The starting design is a 69-residue minibinder against a Tli4 family type VI secretion immunity protein from Pseudomonas aeruginosa.

Target: MKRVLVGLALLGSSVNIWAGGLSNKHQECLGRMAFEVPEAVEWAVFPANAVGEISNAGGGGYEFSKRVAGTHERGSYDYDRMTFYVSDKVKKSEFHHASNYIKGTAEIYQDHLRENIKLDKKAISTLQKDKNKEKSIEQIEKGIAEMEAKIPLAQIYEHDLGIPDAHILGSKNIPFHVLLWRNQRVYYFKFSKPTENSAQRIKDLVARFRTRELYEVPNEPGICFPYGFIADDGKTAYELKNSLRFTRTPNVIFSLLTASPNDPWQTRPTSGLYDSDLRPGYDRQKWKKSALLDSLHIGKRL

Starting binder: MSDDKDKEIVKIIIELENGDDPDEDLDLILRMLKSLIGKAAREGHEFTFKLKEEKDGKKKKITVELRLK

Predicted starting complex, target first:
Amino acid sequence: MKRVLVGLALLGSSVNIWAGGLSNKHQECLGRMAFEVPEAVEWAVFPANAVGEISNAGGGGYEFSKRVAGTHERGSYDYDRMTFYVSDKVKKSEFHHASNYIKGTAEIYQDHLRENIKLDKKAISTLQKDKNKEKSIEQIEKGIAEMEAKIPLAQIYEHDLGIPDAHILGSKNIPFHVLLWRNQRVYYFKFSKPTENSAQRIKDLVARFRTRELYEVPNEPGICFPYGFIADDGKTAYELKNSLRFTRTPNVIFSLLTASPNDPWQTRPTSGLYDSDLRPGYDRQKWKKSALLDSLHIGKRL
Amino acid sequence: MSDDKDKEIVKIIIELENGDDPDEDLDLILRMLKSLIGKAAREGHEFTFKLKEEKDGKKKKITVELRLK
């Protein structure tokens, strides 16, 4: 009895499942770091009015409620060669709209290829009247054949993996989009590259994912993000960044970045997984090097 | 121990606009930083601490970087 109560008072090594039962303090987490917050907080989340186009997000666009707080480019969740997003609370119709938007984007690309093929065939018809243009026609015909081959490769399919309230979109040629409807939010996982084992990887991810409430801090290995948690081995590469503000002091904003030393976009060696492209403008080596001391020295005890 | 250089990296950026009570704003910032840095110290992690202040008009930007080992 007494030993259990003493053990629950220690936060340093076991930020555990007891936070709701014995703690009088607000706690939060991001990545693999848990911390106390001195006042009630609000996380930036992907805004409700943009959820239908969440797949078009470029790694930014997270907002605080009712007020745009200048947190563009602060929200980003990279984990195990995927980028993921958590929305504000939305209607279920926005979850379905997000799926339809992904499908529609693929169709627009295919239609663009078809129109270009049509234009190139017209160009060939004009050039065929001039026997000196035979090499130009052959180059255009090669371009047409390349575009014709791309159309079926751009086809996206919806898959049923037995996961409730999910839209799973992709193919062997199209990186997977996984949309989950949970607790009135959209959770969107954008995979970097298709793999032959994508269905198993998606099932594994969904089995390790769960929602959480604000101030609920899990006590097992994993990565924590606003309103969610992905259990893992404690070693999987990640880079999470977001902003929080204090609801009573909204002029103060903390932006937090937590990351593993390994880039979450790098492939594992020799597993048959493809390398992911890094986000444009991202430079992990430059970010590590920004830890050099600056000339400003405040001069307190360290 | 396959990677011997760095462990997890934490970067903190604080944005502060002028509020009604600068002393209370500073107190809030220090309490939040104490929680973040104090956790690393209580867990016995080695860490480096770096501080950088920038101004951009009416905003102040304070960058704090921790390296946990």
């Amino acid at each position: 009895m007494k030993r259990v109560l003493v053990g629950l008072a220690l936060l340093g090594s076991s930020v555990n499942i007891w936070a709701g039962g014995l703690s009088n303090k607000h706690q939060e987490c991001l990545g693999r770091m848990a911390f106390e917050v001195p006042e009630a907080v609000e996380w930036a989340v992907f805004p409700a009015n943009a959820v239908g186009e969440i797949s078009n997000a470029g790694g930014g666009g997270y907002e605080f409620s009712k007020r745009v707080a200048g947190t563009h480019e602060r929200g980003s969740y990279d984990y195990d060669r995927m980028t993921f997003y958590v929305s504000d609370k939305v209607k279920k119709s926005e979850f379905h709209h997000a799926s339809n938007y992904i499908k529609g984007t693929a169709e627009i690309y295919q239609d663009h290829l078809r129109e270009n093929i049509k234009l190139d065939k017209k160009a060939i018809s004009t050039l065929q009247k001039d026997k000196n243009k035979e090499k130009s026609i052959e180059q255009i015909e090669k371009g047409i054949a390349e575009m014709e081959a791309k159309i079926p490769l751009a086809q996206i399919y919806e898959h049923d993996l037995g996961i409730p309230d999910a839209h799973i979109l992709g193919s062997k040629n199209i990186p997977f989009h996984v949309l989950l409807w949970r607790n009135q939010r959209v959770y969107y996982f954008k995979f970097s590259k298709p793999t032959e084992n994508s269905a198993q990887r998606i099932k594994d991810l969904v089995a390790r994912f769960r929602t959480r409430e604000l101030y609920e801090v899990p006590n097992e290995p994993g990565i924590c993000f606003p309103y969610g948690f992905i259990a893992d081995d404690g070693k999987t590469a990640y880079e999470l960044k977001n902003s929080l503000r204090f609801t009573r002091t909204p002029n103060v904003i903390f932006s937090l970045l937590t990351a593993s030393p390994n880039d979450p976009w790098q492939t594992r060696p020799t597993s048959g997984l493809y390398d992911s492209d890094l986000r444009p403008g991202y430079d992990r080596q430059k970010w590590k090097k920004s830890a050099l001391l600056d000339s400003l020295h405040i001069g307190k005890r360290l | 121990m396959s990677d011997d250089k760095d462990k997890e990296i934490v970067k903190i950026i604080i944005e502060l606009e002028n509020g009604d009570d600068p002393d209370e704003d500073l107190d809030l910032i220090l309490r939040m930083l104490k929680s973040l840095i104090g956790k690393a110290a209580r867990e016995g992690h080695e860490f480096t601490f770096k501080l950088k202040e920038e101004k951009d008009g009416k905003k102040k930007k304070i960058t704090v970087e921790l390296r946990l080992k």

The structures are predictions, and every binding outcome is computed from them, not measured.

The binder's first strand pairs with target strand I253–A259 through backbone hydrogen bonds, while I12 and I14 rest on target F254. Its helix lays L28, I29, M32, L33 and L36 over a hydrophobic patch that includes target F35, F246, V252 and F254. Strands 2 and 3 contribute little. Each step changes the template, the best design so far.

## Step 1: R31K/E53I/R67K

The R31K/E53I/R67K variant looks like neither a better nor a worse predicted binder than the template. In the helix, lysine takes over arginine's contact with target P38. I53 and K67, on strands 2 and 3, only graze the target.

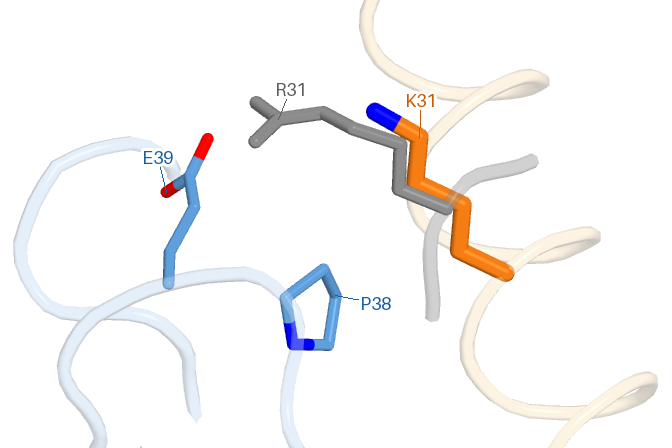
R31K beside target P38 and E39, with the old side chain gray, the new one orange and the target's residues blue. Dashes in these pictures mark polar contacts in a single prediction; the description keeps to bonds found in a majority of the models.

## Step 2: K50R/R67S

Against the template, K50R/R67S is judged equivalent in predicted binding. Position 50, on strand 2, trades target A291 for W287, which S67 also reaches as the binder shifts. Meeting this tryptophan brings no evident gain.

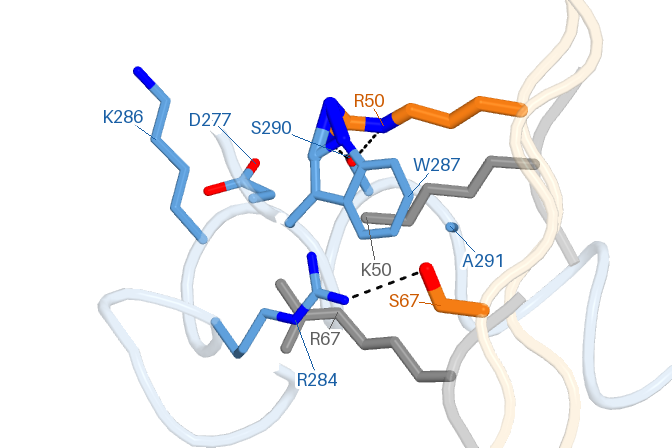
K50R/R67S near target W287 and A291.

## Step 3: E15D

E15D does essentially nothing to predicted binding. This first-strand residue holds target I253 through its backbone, which the shorter aspartate does equally well.

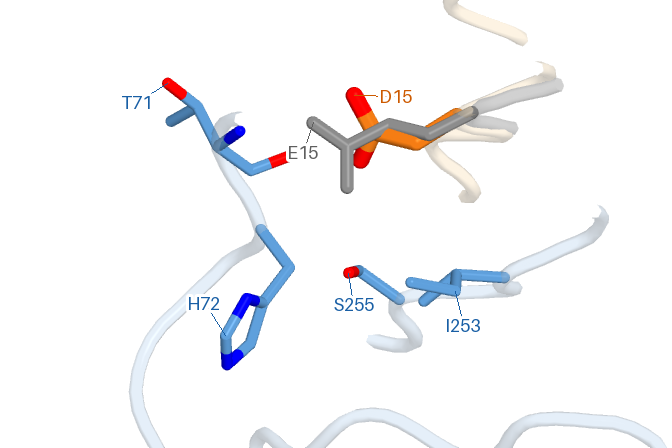
E15D with target T71, I253 and S255.

## Step 4: K11R/M32Q/K50R

The K11R/M32Q/K50R variant looks like a worse binder in the prediction. R11, on the first strand, gains a salt bridge to target D277, and R50 again meets target W287. Q32 hydrogen-bonds to target T249 but gives up methionine's contacts with F35, V37 and P38, and binder D25 loses its bond to target N251. A polar amide in the hydrophobic patch is the likely cost, though it is not isolated.

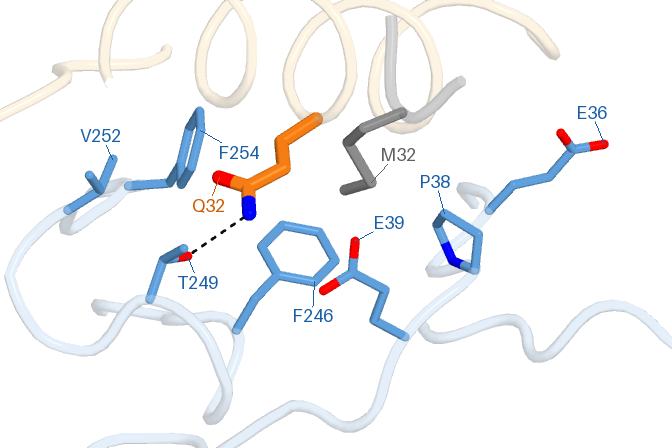
M32Q among target P38, F246, T249 and F254.

## Step 5: K11Q/K39D

K11Q/K39D is judged better in predicted binding and becomes the template. Q11 keeps the backbone bond to target L257, while D39, in the helix, loses lysine's contact with target A34. The binder resettles and carries less positive charge, but these contacts do not explain the gain.

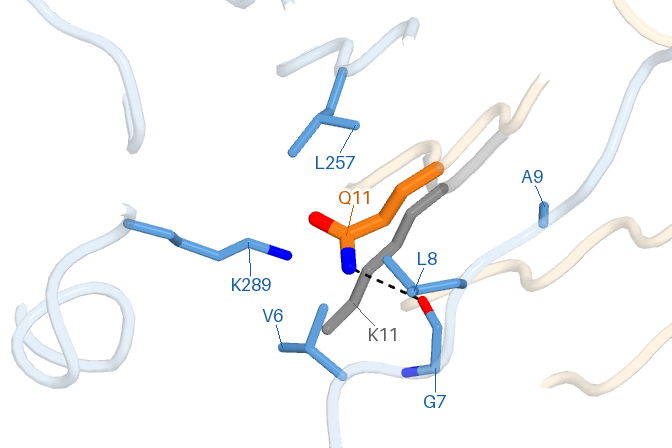
K11Q near target L257.

## Step 6: K7E/E65D

K7E/E65D leaves predicted binding about where it was. Position 7, on the first strand, only brushes the target around P261 with either charge. On strand 3, D65 newly touches target W287, to no apparent benefit.

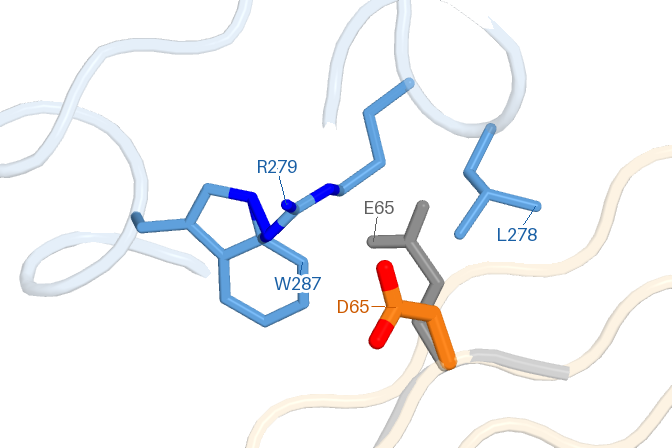
E65D near target L278, R279 and W287.

## Step 7: E15M/E54K/R67K

The E15M/E54K/R67K variant is predicted to bind about as well as the template. In this template, the E15 side chain hydrogen-bonds to target T71 and S255. Methionine forfeits those bonds but keeps the backbone pairing and lies against target I253, which may compensate. K54, on strand 2, skims the target, and position 67 stays clear.

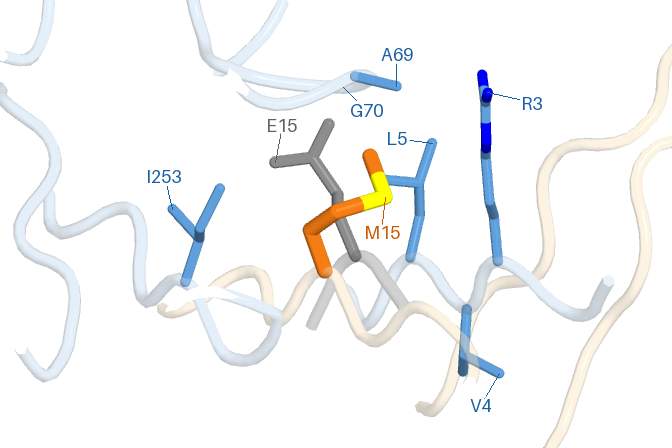
E15M near target G70 and I253.

## Step 8: M32L/D56E

M32L/D56E is judged far worse in predicted binding. Leucine still meets target P38, F246 and F254, but loses F35, V37 and L244, and neighbouring binder L33 comes off target F254. Position 56, on strand 2, is out of contact either way, so suspicion falls on 32. Hydrophobicity alone seems insufficient: methionine's long, flexible chain probably fills space that branched leucine cannot.

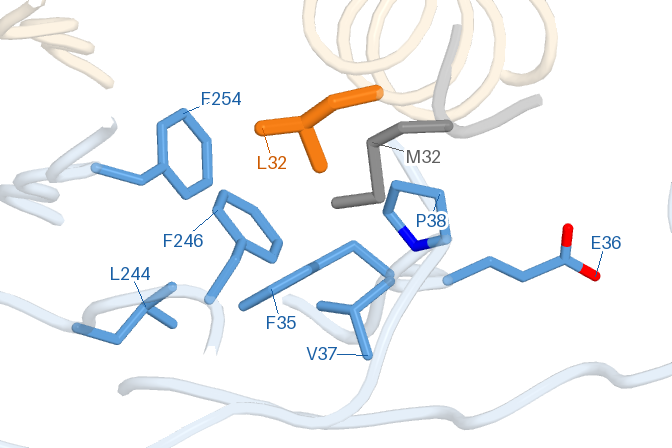
M32L among target F35, V37, L244, F246 and F254.

## Step 9: L51M

The predicted effect of L51M is essentially nil. On strand 2, methionine reaches target L293 where leucine had no lasting contact, but this hydrophobic addition does not register.

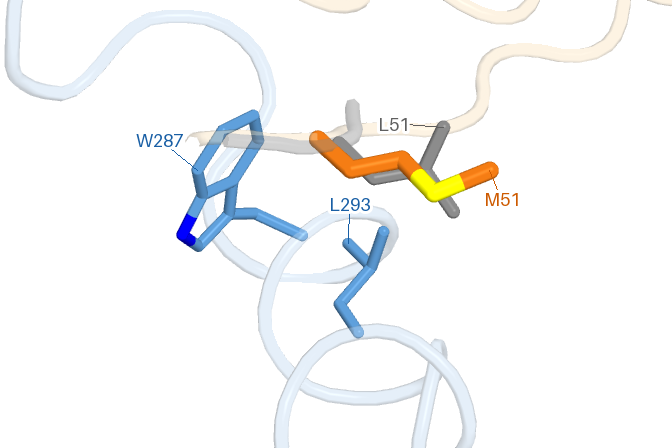
L51M near target W287 and L293.

## Step 10: I29V

The I29V variant looks neither stronger nor weaker in the prediction. One carbon shorter, this helix residue keeps target F254 and releases V252. Binder L16 picks up that valine, perhaps making good the loss.

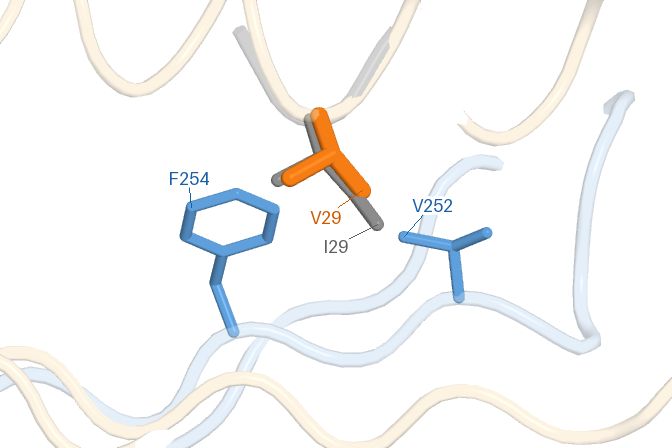
I29V with target V252 and F254.

## Step 11: E43R

Predicted binding is judged better with E43R, which joins the template. At this helix position glutamate made no regular contact, and arginine only brushes target R32 and M33. As the binder shifts, however, D39 meets target M33 and hydrogen-bonds to the A34 backbone, and binder E8 bonds to target T258. The benefit therefore seems largely indirect.

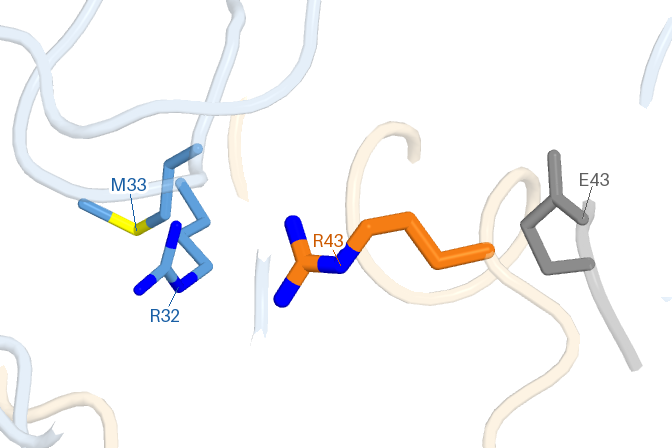
E43R beside target R32 and M33.

## Step 12: E15D/K52L/R67K

E15D/K52L/R67K reduces predicted binding. D15 gains a salt bridge to target R74 but loses glutamate's bonds to T71 and S255, and the E8 bond to target T258 goes too. On strand 2, L52 removes a like-charge approach to target K286 but leaves W287 for K289, while position 67 remains out of contact. Aspartate and methionine at 15 were both tolerated earlier, so the loss may reflect position 52 or the combination.

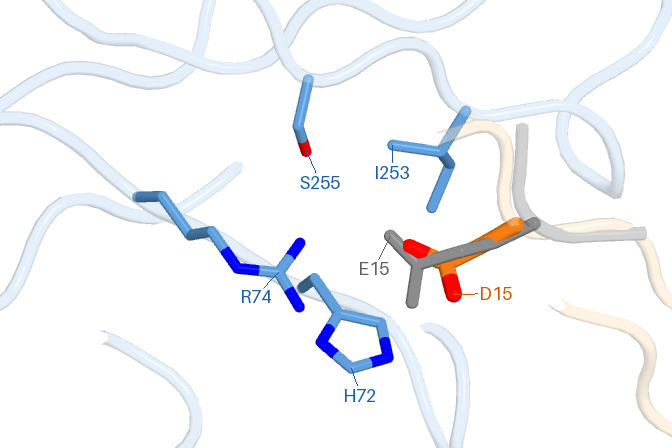
E15D with target R74, I253 and S255.

## Step 13: I14V/L51M

The I14V/L51M variant looks much like the template in predicted binding. The smaller valine still reaches target F254 from the first strand. Position 51 goes from grazing target D294 and I298 to no consistent contact.

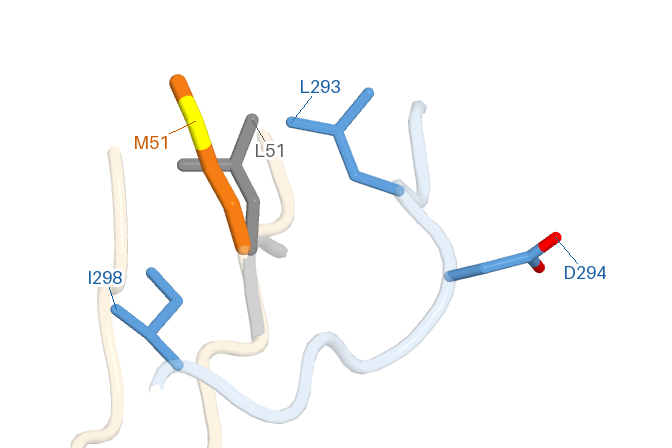
L51M near target L293, D294 and I298.

## Step 14: L33A/F49V/L51M

L33A/F49V/L51M is judged better in predicted binding and becomes the template. In the helix, position 33 exchanges target F254 for L296. On strand 2, V49 gives up phenylalanine's contact with target I298, while M51 engages W287 and L293. Binder I29 and L30 gain target L292, and R43 settles on target M33. The smaller side chains may let the target's L292–L296 helix come closer. L51M did nothing alone earlier, and no single change can take the credit.

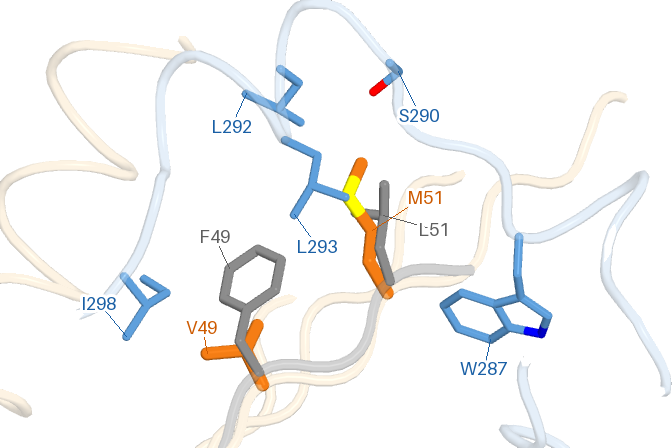
L51M and F49V near target W287, L292, L293 and I298.

## What the target wants

The best design carries K11Q/L33A/K39D/E43R/F49V/L51M and is predicted to bind far better than the start, with a confidently modelled interface.

Final binder: MSDDKDKEIVQIIIELENGDDPDEDLDLILRMAKSLIGDAARRGHEFTVKMKEEKDGKKKKITVELRLK

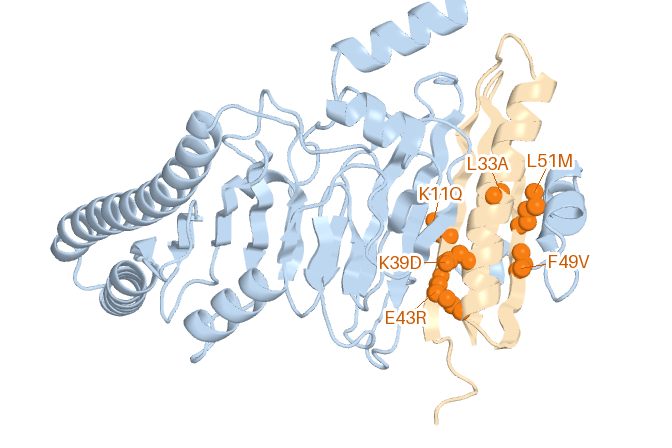
The final complex, with the target pale blue, the binder pale orange and the changed side chains as orange spheres.

The predictions favor a binder strand that pairs with target I253–A259 through positions 9, 11, 13 and 15, with aliphatic residues at 12 and 14 over target F254. Beside it, they favor a hydrophobic helix face at binder 28, 29, 32 and 36, centred on methionine at 32. Valine is tolerated at binder 14 or 29.

At the rim, the favored binder has R43 near target M33, and Q11 together with D39. Small residues at 33 and 49, combined with M51, go with added contact along target L292–L296.

The main thing to avoid is replacing binder M32, since both variants that did so are predicted to bind worse. New salt bridges did not rescue those or other weakened designs in which they appeared, and scattered contacts from strands 2 and 3 generally bought nothing by themselves.